# Designing a minibinder against a TIM barrel domain

An exposed strand poses a double chemical problem: its backbone needs hydrogen-bond partners, while its side chains, some greasy and some charged, need compatible neighbors. Here that strand belongs to a xylose isomerase-like TIM barrel domain-containing protein from Chloroflexota, and its partner is a 69-residue minibinder. The structures and binding changes for every variant are computed by a model, not measured.

Target: MVGLLFGTAGIPGSTKIKSTQSGIERIAELGLGCMEMEFVRGVRMSEAGAYLVAETAAKTGVKLSAHAPYFLNFNAHEPEKIRASQERLLQTARIAWLCGAESVVFHAAFYLGDSPEKVYDTVKKHLRGTLTQLKQENNQVCIRW

Starting binder: MSEIERAREIAREGIKKFLDKNGETFSALRSSDNDPVRFIALIELDGKSYHVRLMVDEDDESFEFTFRN

Folding the sequences together gives this model.
Amino acid sequence: MVGLLFGTAGIPGSTKIKSTQSGIERIAELGLGCMEMEFVRGVRMSEAGAYLVAETAAKTGVKLSAHAPYFLNFNAHEPEKIRASQERLLQTARIAWLCGAESVVFHAAFYLGDSPEKVYDTVKKHLRGTLTQLKQENNQVCIRW
Amino acid sequence: MSEIERAREIAREGIKKFLDKNGETFSALRSSDNDPVRFIALIELDGKSYHVRLMVDEDDESFEFTFRN
Repeated sequence: MVGLLFGTAGIPGSTKIKSTQSGIERIAELGLGCMEMEFVRGVRMSEAGAYLVAETAAKTGVKLSAHAPYFLNFNAHEPEKIRASQERLLQTARIAWLCGAESVVFHAAFYLGDSPEKVYDTVKKHLRGTLTQLKQENNQVCIRW
Repeated sequence: MSEIERAREIAREGIKKFLDKNGETFSALRSSDNDPVRFIALIELDGKSYHVRLMVDEDDESFEFTFRN
């Protein structure tokens, strides 16, 4: 079984007003089905803004996803960098959930000389805390990496 | 061929077919931003879901790939 939706990462280039809401409306106008919101330099959207985005997505039927900030490293050797990565992902997931997004995607790690198997295990370990916190908040956004 | 490579091929072929039917759509996506268009394909294949990013250029095609947990 194959389900298939197409859209853009970020607001379509022909969108006149540079807002997430206008981007979603433009996606629908162009006959596309999804859009990835870009929080690559941090989450700056308010909760009020997120609810308005959710309204627009529901009205148009456009499916949303979000991209967390770049330079996360769940394989960092410094504990403070791990904690910062966890917090940035959590912040993204909270806003994404309020927007009605289905998933958050991100680049999880830099290998720093470690084997792929070790990196996978380390990332998985450090993600567990973030996933537990999201579950406690009843946040059902899918975390993809 | 891996599941990731299958998802990428499904995304590439699907986007190509979509653009062949909707040529104006590609122009509308490109004209006010960067030269390459960053497409997203959300794919469900055999009960698993994939999130595929593709960069598409007038002359070339490039890929950026992300997938399910």

At the start, the binder's first strand pairs with the target backbone from Gly3 to Ala9. Its helices cover target Leu4, Phe6, Leu30 and Leu32, and its second strand presents His51 and Arg53 to target Glu36. Each variant is compared with the parent sequence, the best design up to that point. Substitutions are always in the binder.

## 1. Ala28→Gly, Ala41→Asp, Leu42→Ala

Carrying these substitutions, the binder is predicted to attach far less firmly. No reliable pose emerges. In the parent, Ala28 hydrogen-bonds to target Ser14, while the strand residues Ala41 and Leu42 rest on target Phe6 and Cys34. A charge beside an aromatic ring, lost packing and a glycine-loosened helix could each contribute.

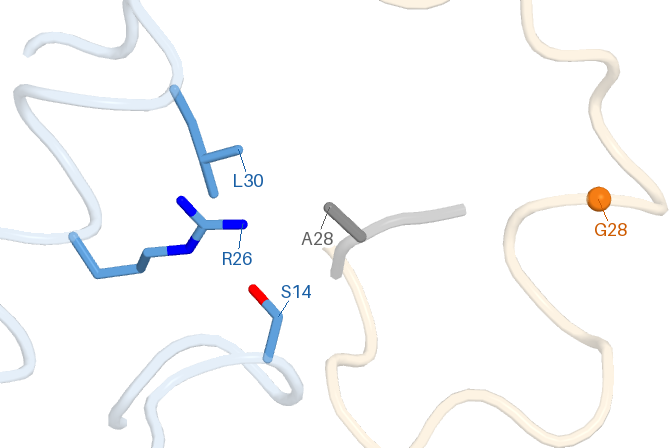
Ala28→Gly laid onto the parent pose near target Ser14, Arg26 and Leu30, with the old side chain gray, the new one orange and target residues blue. Only one of the repeated predictions is pictured each time, with dashes for its possible hydrogen bonds; the text counts only contacts that most of the models share.

## 2. Leu29→Met, Asp33→Arg, Glu44→Met

The computed effect of this set is unfavorable for binding. In the second helix, Met29 keeps its contacts with target Gly13 and Leu32 but gives up leucine's packing on target Thr8, Pro12 and Leu30. Met44 retains the backbone bond to target Gly3, and loop position 33 makes no lasting contact either way. The cost cannot be assigned to one substitution.

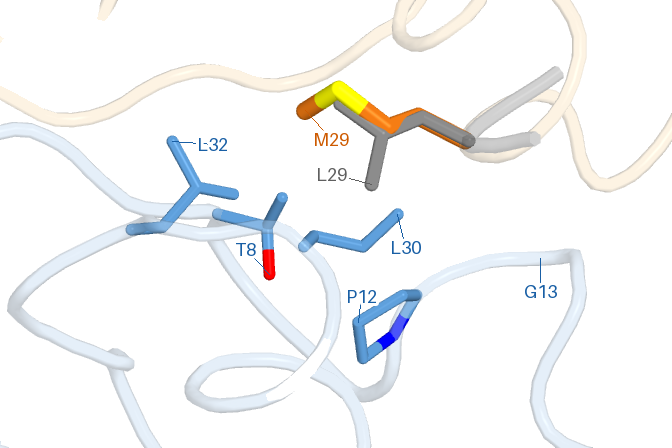
Leu29→Met beside target Thr8, Pro12, Gly13, Leu30 and Leu32.

## 3. Ile10→Phe, Leu45→Met, Asp46→Glu

Should these be adopted, the target is expected to be held more weakly. Phe10, in the first helix, reaches target Val2 as well as Leu4, and position 45 remains marginal. Glu46 loses the backbone hydrogen bond that Asp46 makes to target Met1, so fraying at the end of the strand pairing may outweigh the added packing.

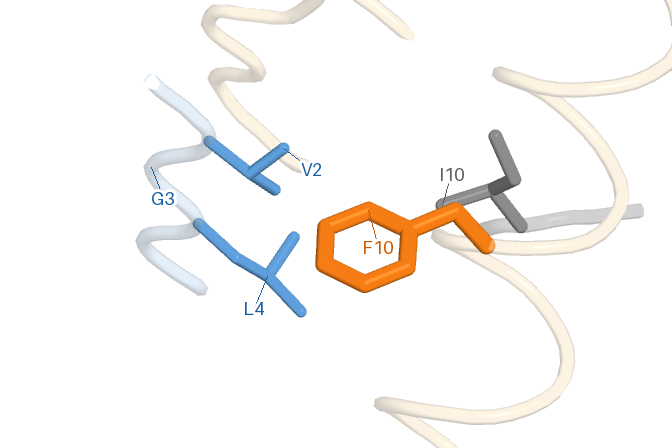
Ile10→Phe near target Val2, Gly3 and Leu4.

## 4. Ser49→Gly, Thr66→Asn

On a first pass, this pair seems to help predicted binding. Gly49, in the second strand, keeps the hydrogen bond to target Arg144, which uses the binder's backbone and needs no side chain. Position 66 has no steady contact before or after. Binder Ala28 gains packing on target Leu30, but the local contacts do not explain the gain. Both substitutions enter the parent sequence.

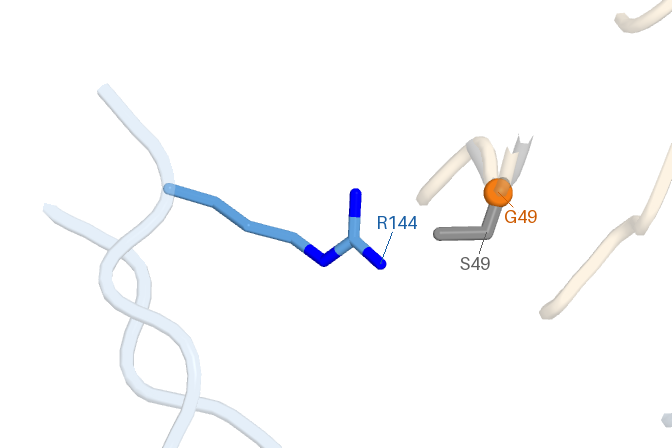
Ser49→Gly beside target Arg144.

## 5. Ile10→Arg, Leu29→Met, Tyr50→Leu

Predicted binding strength for this variant is far lower than for the parent sequence. The model finds no dependable pose. Arg10 replaces a hydrocarbon lying on target Val2 and Leu4 with a charge, a plausible mismatch. Met29 again alters a well-packed position, while the original Tyr50 only grazes target Arg144.

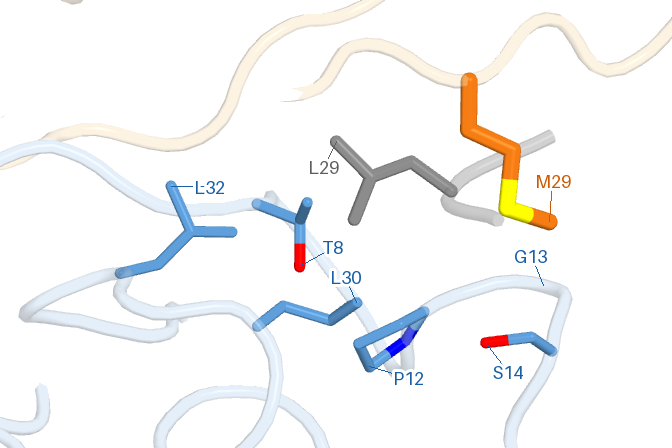
Leu29→Met laid onto the parent pose near target Thr8, Pro12, Gly13, Ser14, Leu30 and Leu32.

## 6. Gly14→Trp, His51→Val, Arg53→Tyr

With these substitutions, the modelled binder attaches much less firmly. Trp14 adds packing on target Leu4 and Phe6, but Val51 loses histidine's hydrogen bond to target Glu36 and its contact with target Val105. Tyr53 packs on target Ala9 and Glu36 and trades the salt bridge for a neutral hydrogen bond. Extra aromatic surface probably cannot compensate for a poorly partnered carboxylate.

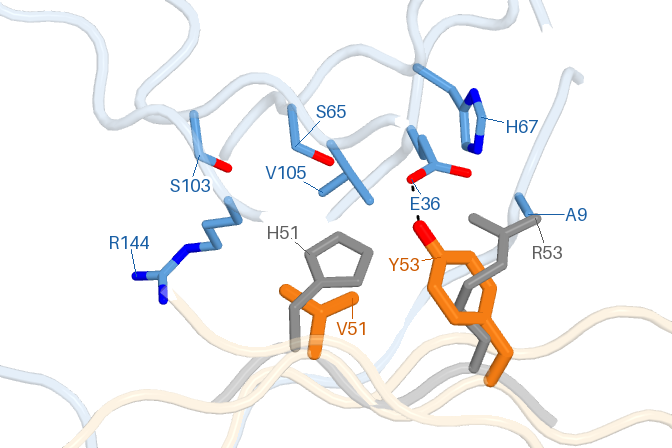
Arg53→Tyr and His51→Val near target Ala9, Glu36, His67, Val105 and Arg144.

## 7. Leu29→Val, Phe39→Leu, Asp46→Leu

For this entry, the predicted effect on binding is strongly unfavorable. The shorter Val29 keeps target Thr8 and Gly13 but no longer reaches Pro12, Leu30 or Leu32. Leu46 loses the hydrogen bonds to target Met1, echoing variant 3. Position 39 hardly meets the target in either form, so any cost there may lie within the binder's fold.

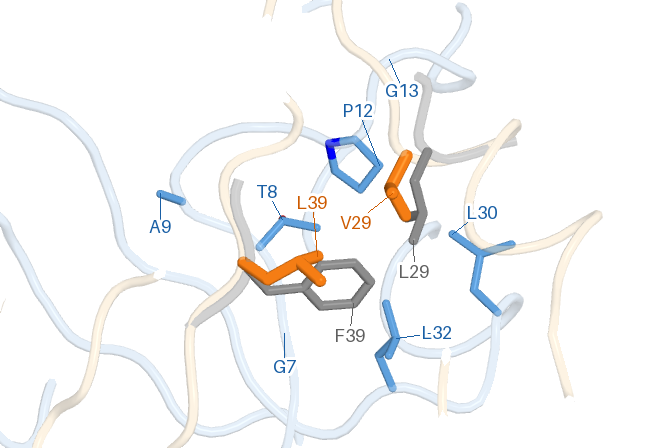
Leu29→Val and Phe39→Leu near target Gly7, Thr8, Ala9, Pro12, Leu30 and Leu32.

## 8. Phe18→Tyr, Ile43→Gln, Tyr50→Ala

If these are adopted, the target is predicted to be held far more weakly. The pose becomes uncertain. The parent's Phe18 lies against target Phe6, Gly31 and Leu32, and its Ile43 against target Leu4. Burying a hydroxyl and an amide there would likely cost hydration with little return. Trimming Tyr50 could also weaken the binder itself.

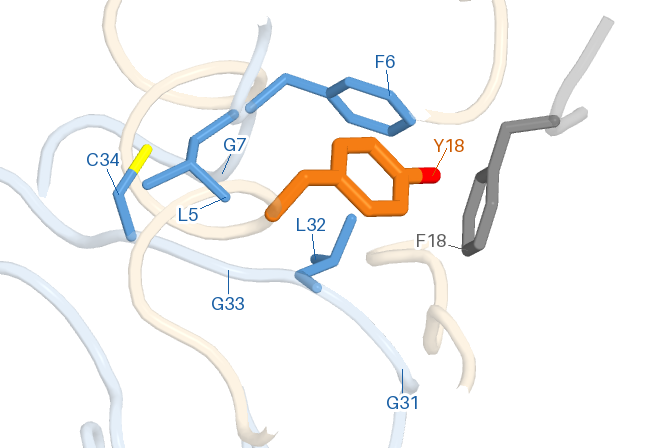
Phe18→Tyr laid onto the parent pose near target Phe6, Gly31, Leu32 and Cys34.

## 9. Ala28→Leu, Ser31→Gln, Arg38→His

At first look, this combination helps computed binding. Leu28 keeps the hydrogen bonds to target Ser14 and now packs on that residue as well as target Leu30, which binder Leu29 releases. In the following loop, Gln31 reaches the backbone of target Ile11 with a hydrogen bond that serine does not make. His38 preserves the pairing with target Ala9. The longer side chains at 28 and 31 may share the credit, and all three substitutions are carried forward.

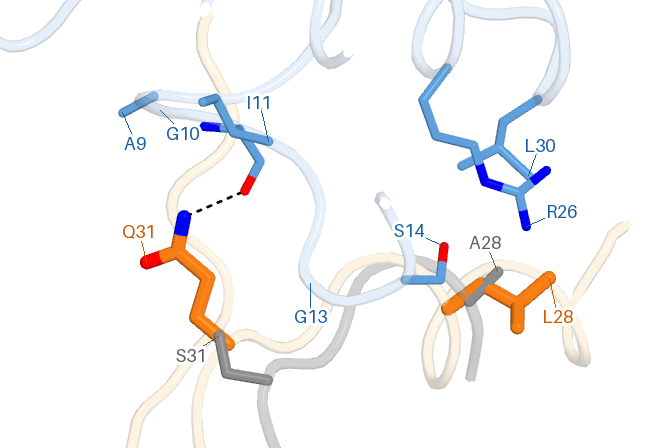
Ala28→Leu and Ser31→Gln near target Ile11, Gly13, Ser14 and Leu30.

## 10. Ile15→Leu, Leu28→Tyr, Arg30→Lys

Modelled binding strength for this variant falls far below that of the parent sequence. Leu15 still touches target Phe6, but Tyr28 and Lys30 have no steady contact. Binder Leu29 also leaves target Pro12, and Gln31 loses its bond to target Ile11. This stretch appears to peel away, perhaps because tyrosine is too bulky at 28.

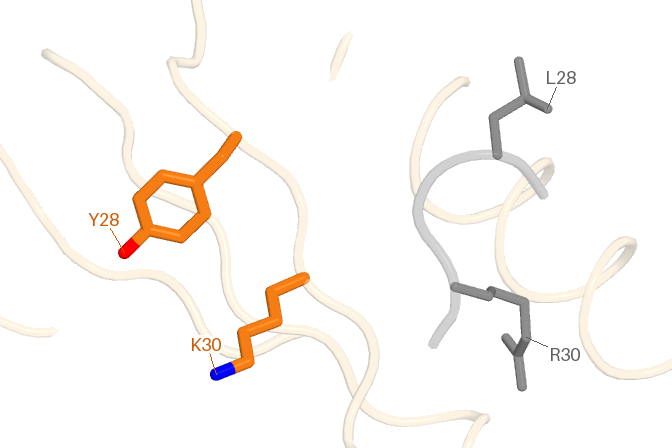
Leu28→Tyr and Arg30→Lys, with the old binder laid onto the new pose and no target residue near enough to draw.

## 11. Leu29→Tyr, Ala41→Asp

Carrying this pair, the binder is expected to attach far less firmly. No convincing complex forms. Tyrosine may crowd the space leucine occupies among target Thr8, Pro12 and Leu32. Asp41 again puts a charge near target Phe6, and both variants containing it lack a reliable pose, though neither tests it alone.

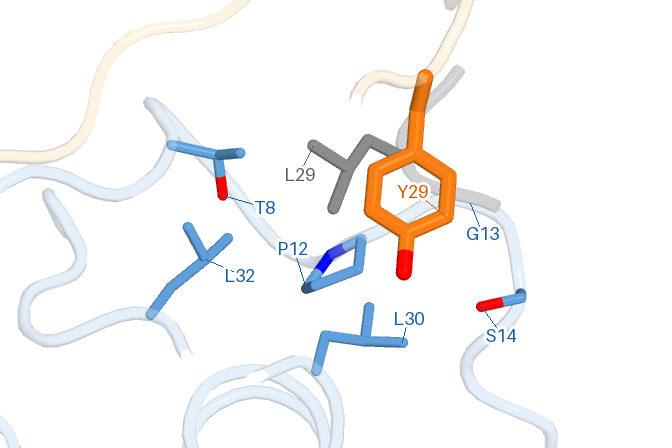
Leu29→Tyr laid onto the parent pose near target Thr8, Pro12, Gly13 and Leu32.

## 12. Leu29→Arg, Val37→Ile, Leu42→Arg

The modelled effect of this entry is strongly unfavorable for binding. Arg29 leaves leucine's site and approaches target Arg26. Arg42 keeps its contacts with target Leu5 and Cys34 and gains a salt bridge to target Glu102, but sits close to target Lys63. Ile37 loses a faint contact with target Thr8. The pose shifts and binder Leu28 loses its bonds to target Ser14, consistent with repulsion between like charges.

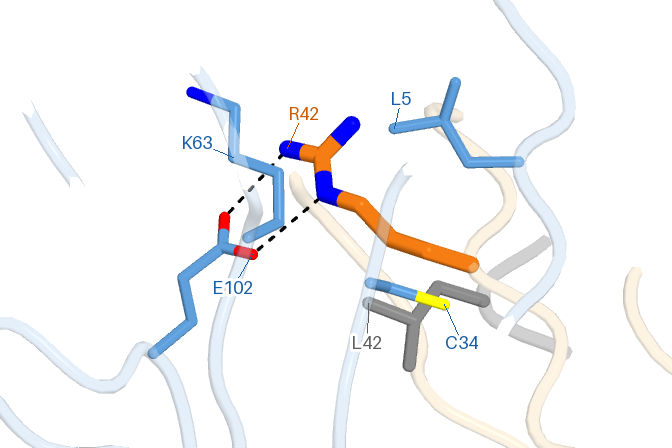
Leu42→Arg among target Leu5, Cys34, Lys63 and Glu102.

## 13. Phe18→Leu, Thr25→Leu, Arg53→Lys

Should these be adopted, the target is predicted to be held more tightly. The partners stay the same: Leu18 covers target Phe6 and Leu32, Leu25 covers target Leu30, and Lys53 forms the salt bridge to target Glu36. Leucine may suit a greasy neighbor better than threonine does, but the contacts single out no cause. This variant becomes the parent sequence.

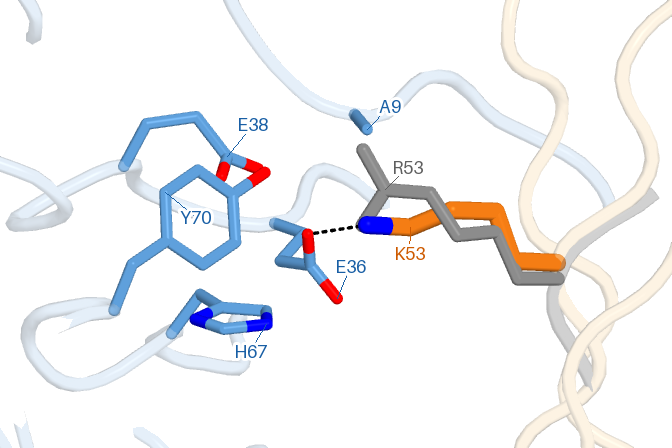
Arg53→Lys near target Ala9, Glu36, Glu38, His67 and Tyr70.

## 14. Ile4→Arg, Asn69→Gln

A quick assessment of this pair finds it about neutral for predicted binding. Position 4, in the first helix, stays clear of the target, and the terminal residue only brushes target Cys142 after the change, much as before. The parent sequence is retained.

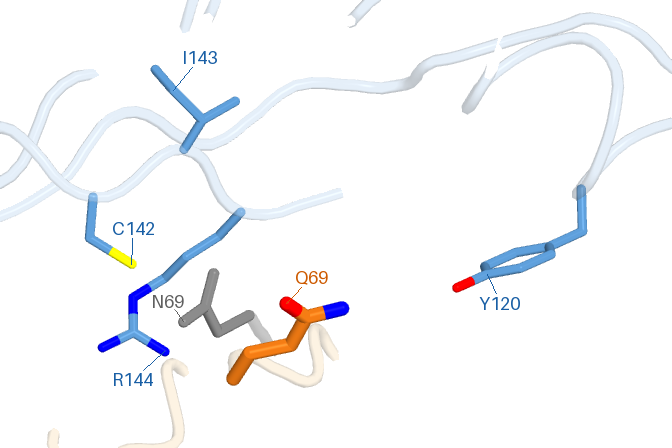
Asn69→Gln near target Tyr120, Cys142, Ile143 and Arg144.

## 15. Ile15→Met, Ser32→Pro, Asn69→Gln

Computed binding strength for this variant is lower than for the parent sequence. Met15 still meets target Phe6, Pro32 makes no steady contact, and Gln69 remains peripheral. Despite gains elsewhere, binder Leu25 leaves target Leu30 and Lys53 loses its salt bridge to target Glu36. Given variant 14, Met15 or the loop-stiffening Pro32 is the likelier cause.

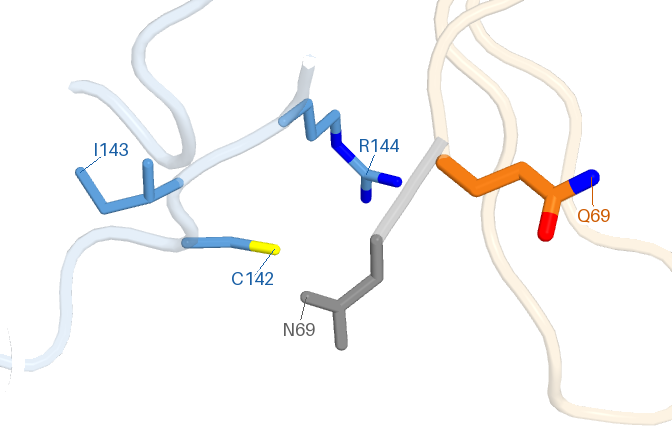
Asn69→Gln beside target Cys142, Ile143 and Arg144.

## 16. Ile15→Leu, Leu29→Val, Gln31→Asn

Bearing these substitutions, the binder is predicted to attach much less firmly. Its placement is unresolved. Asparagine may be too short to reach the backbone of target Ile11, Leu15 changes the shape presented to target Phe6, and Val29 offers less surface than leucine. Their separate effects are unknown.

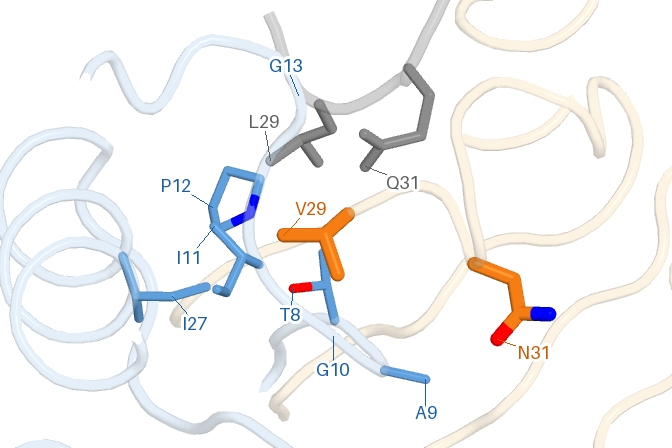
Leu29→Val and Gln31→Asn laid onto the parent pose near target Thr8, Ile11, Pro12 and Gly13.

## 17. Ile15→Val, Val37→Ser, Ile40→Lys

This entry has a strongly unfavorable predicted effect on binding. No trustworthy pose remains. The parent's Ile40 pairs with target Gly7 and packs on target Thr8, Ala9, Cys34 and Glu36, so lysine probably buries a charge mid-interface, despite the nearby acid. Val15 offers target Phe6 less hydrocarbon, while Ser37 replaces a marginal contact.

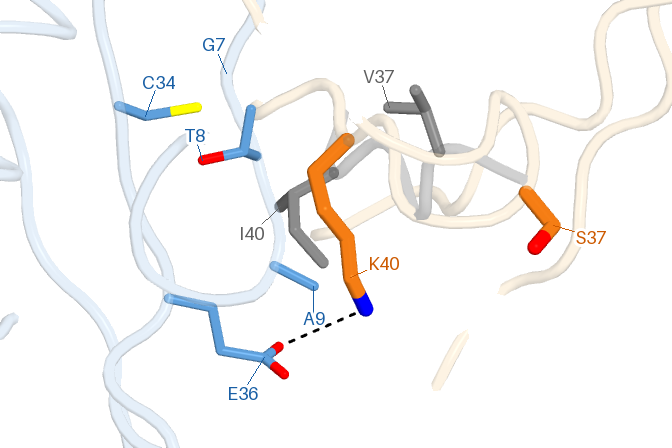
Ile40→Lys and Val37→Ser near target Gly7, Thr8, Ala9, Cys34 and Glu36.

## 18. Leu29→Val, Asn69→Gln

Were this pair adopted, the target would be held about as tightly, by the model's prediction. Val29 keeps target Thr8 and Gly13 while releasing Pro12 and Leu32, binder Leu18 also leaves target Leu32, and Gln69 stays marginal. Valine is thus tolerated here, suggesting that its companions account for much of the loss in variants 7 and 16. The parent sequence stands.

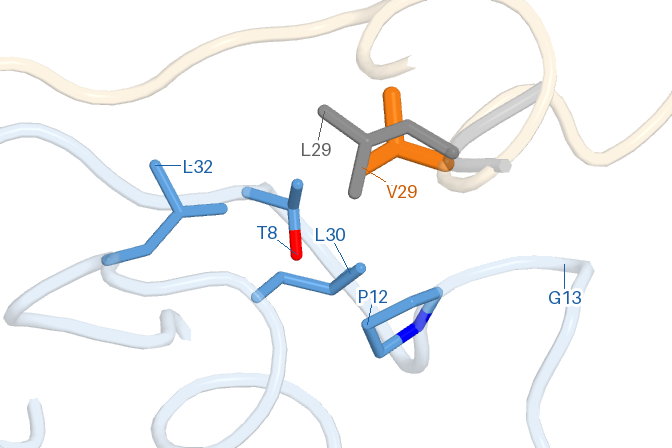
Leu29→Val near target Thr8, Pro12, Gly13, Leu30 and Leu32.

## 19. Val37→Ala, Asp60→Gly

On a quick pass, these substitutions seem neutral for modelled binding. Ala37 gives up a glancing contact with target Thr8, and loop position 60 stays off the interface. New packing elsewhere, including binder Ile40 on target Gly7 and Met35, brings no clear benefit. Neither substitution is kept.

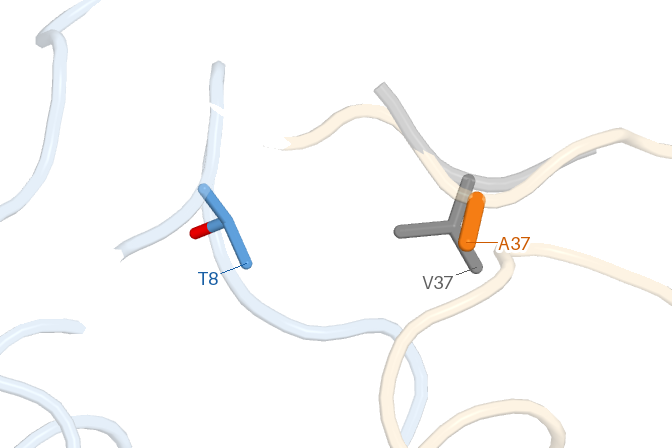
Val37→Ala beside target Thr8.

## What this target wants from a binder

The best design overall is variant 13, which includes the substitutions of variants 4 and 9 and is predicted to bind far better than the start, with a confidently modelled interface.

Final binder: MSEIERAREIAREGIKKLLDKNGELFSLLRQSDNDPVHFIALIELDGKGYHVKLMVDEDDESFEFNFRN

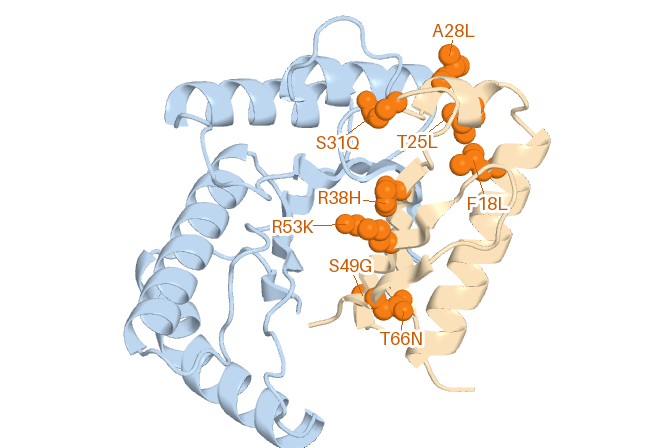
The final complex, with the target pale blue, the binder pale orange and side chains that differ from the start as orange spheres.

The predictions favor an unbroken strand pairing, with binder positions 38, 40, 42 and 44 bonded to the backbone of target Ala9, Gly7, Leu5 and Gly3. Around it they favor nonpolar side chains: Ile10 and Ile43 on target Leu4, Ile15, Leu18 and Ala41 on target Phe6, and Ile40 and Leu42 on target Cys34. In the second helix, Leu25 and Leu28 cover target Leu30, while position 29 accepts leucine or valine against target Thr8.

The favored polar groups have specific partners: Gln31 for the backbone of target Ile11, and His51 with a positive residue at 53 for target Glu36. Binder Phe67 and Arg68 secure the far edge at target Trp145, whereas positions 4, 37, 60 and 69 appear to offer some freedom.

Since substitutions come in groups, the cautions are inferences. The predictions disfavor charged or polar groups on the greasy patches, tyrosine at 28 or 29, positive charges near target Arg26 or Lys63, and replacing Ile15 or Asp46.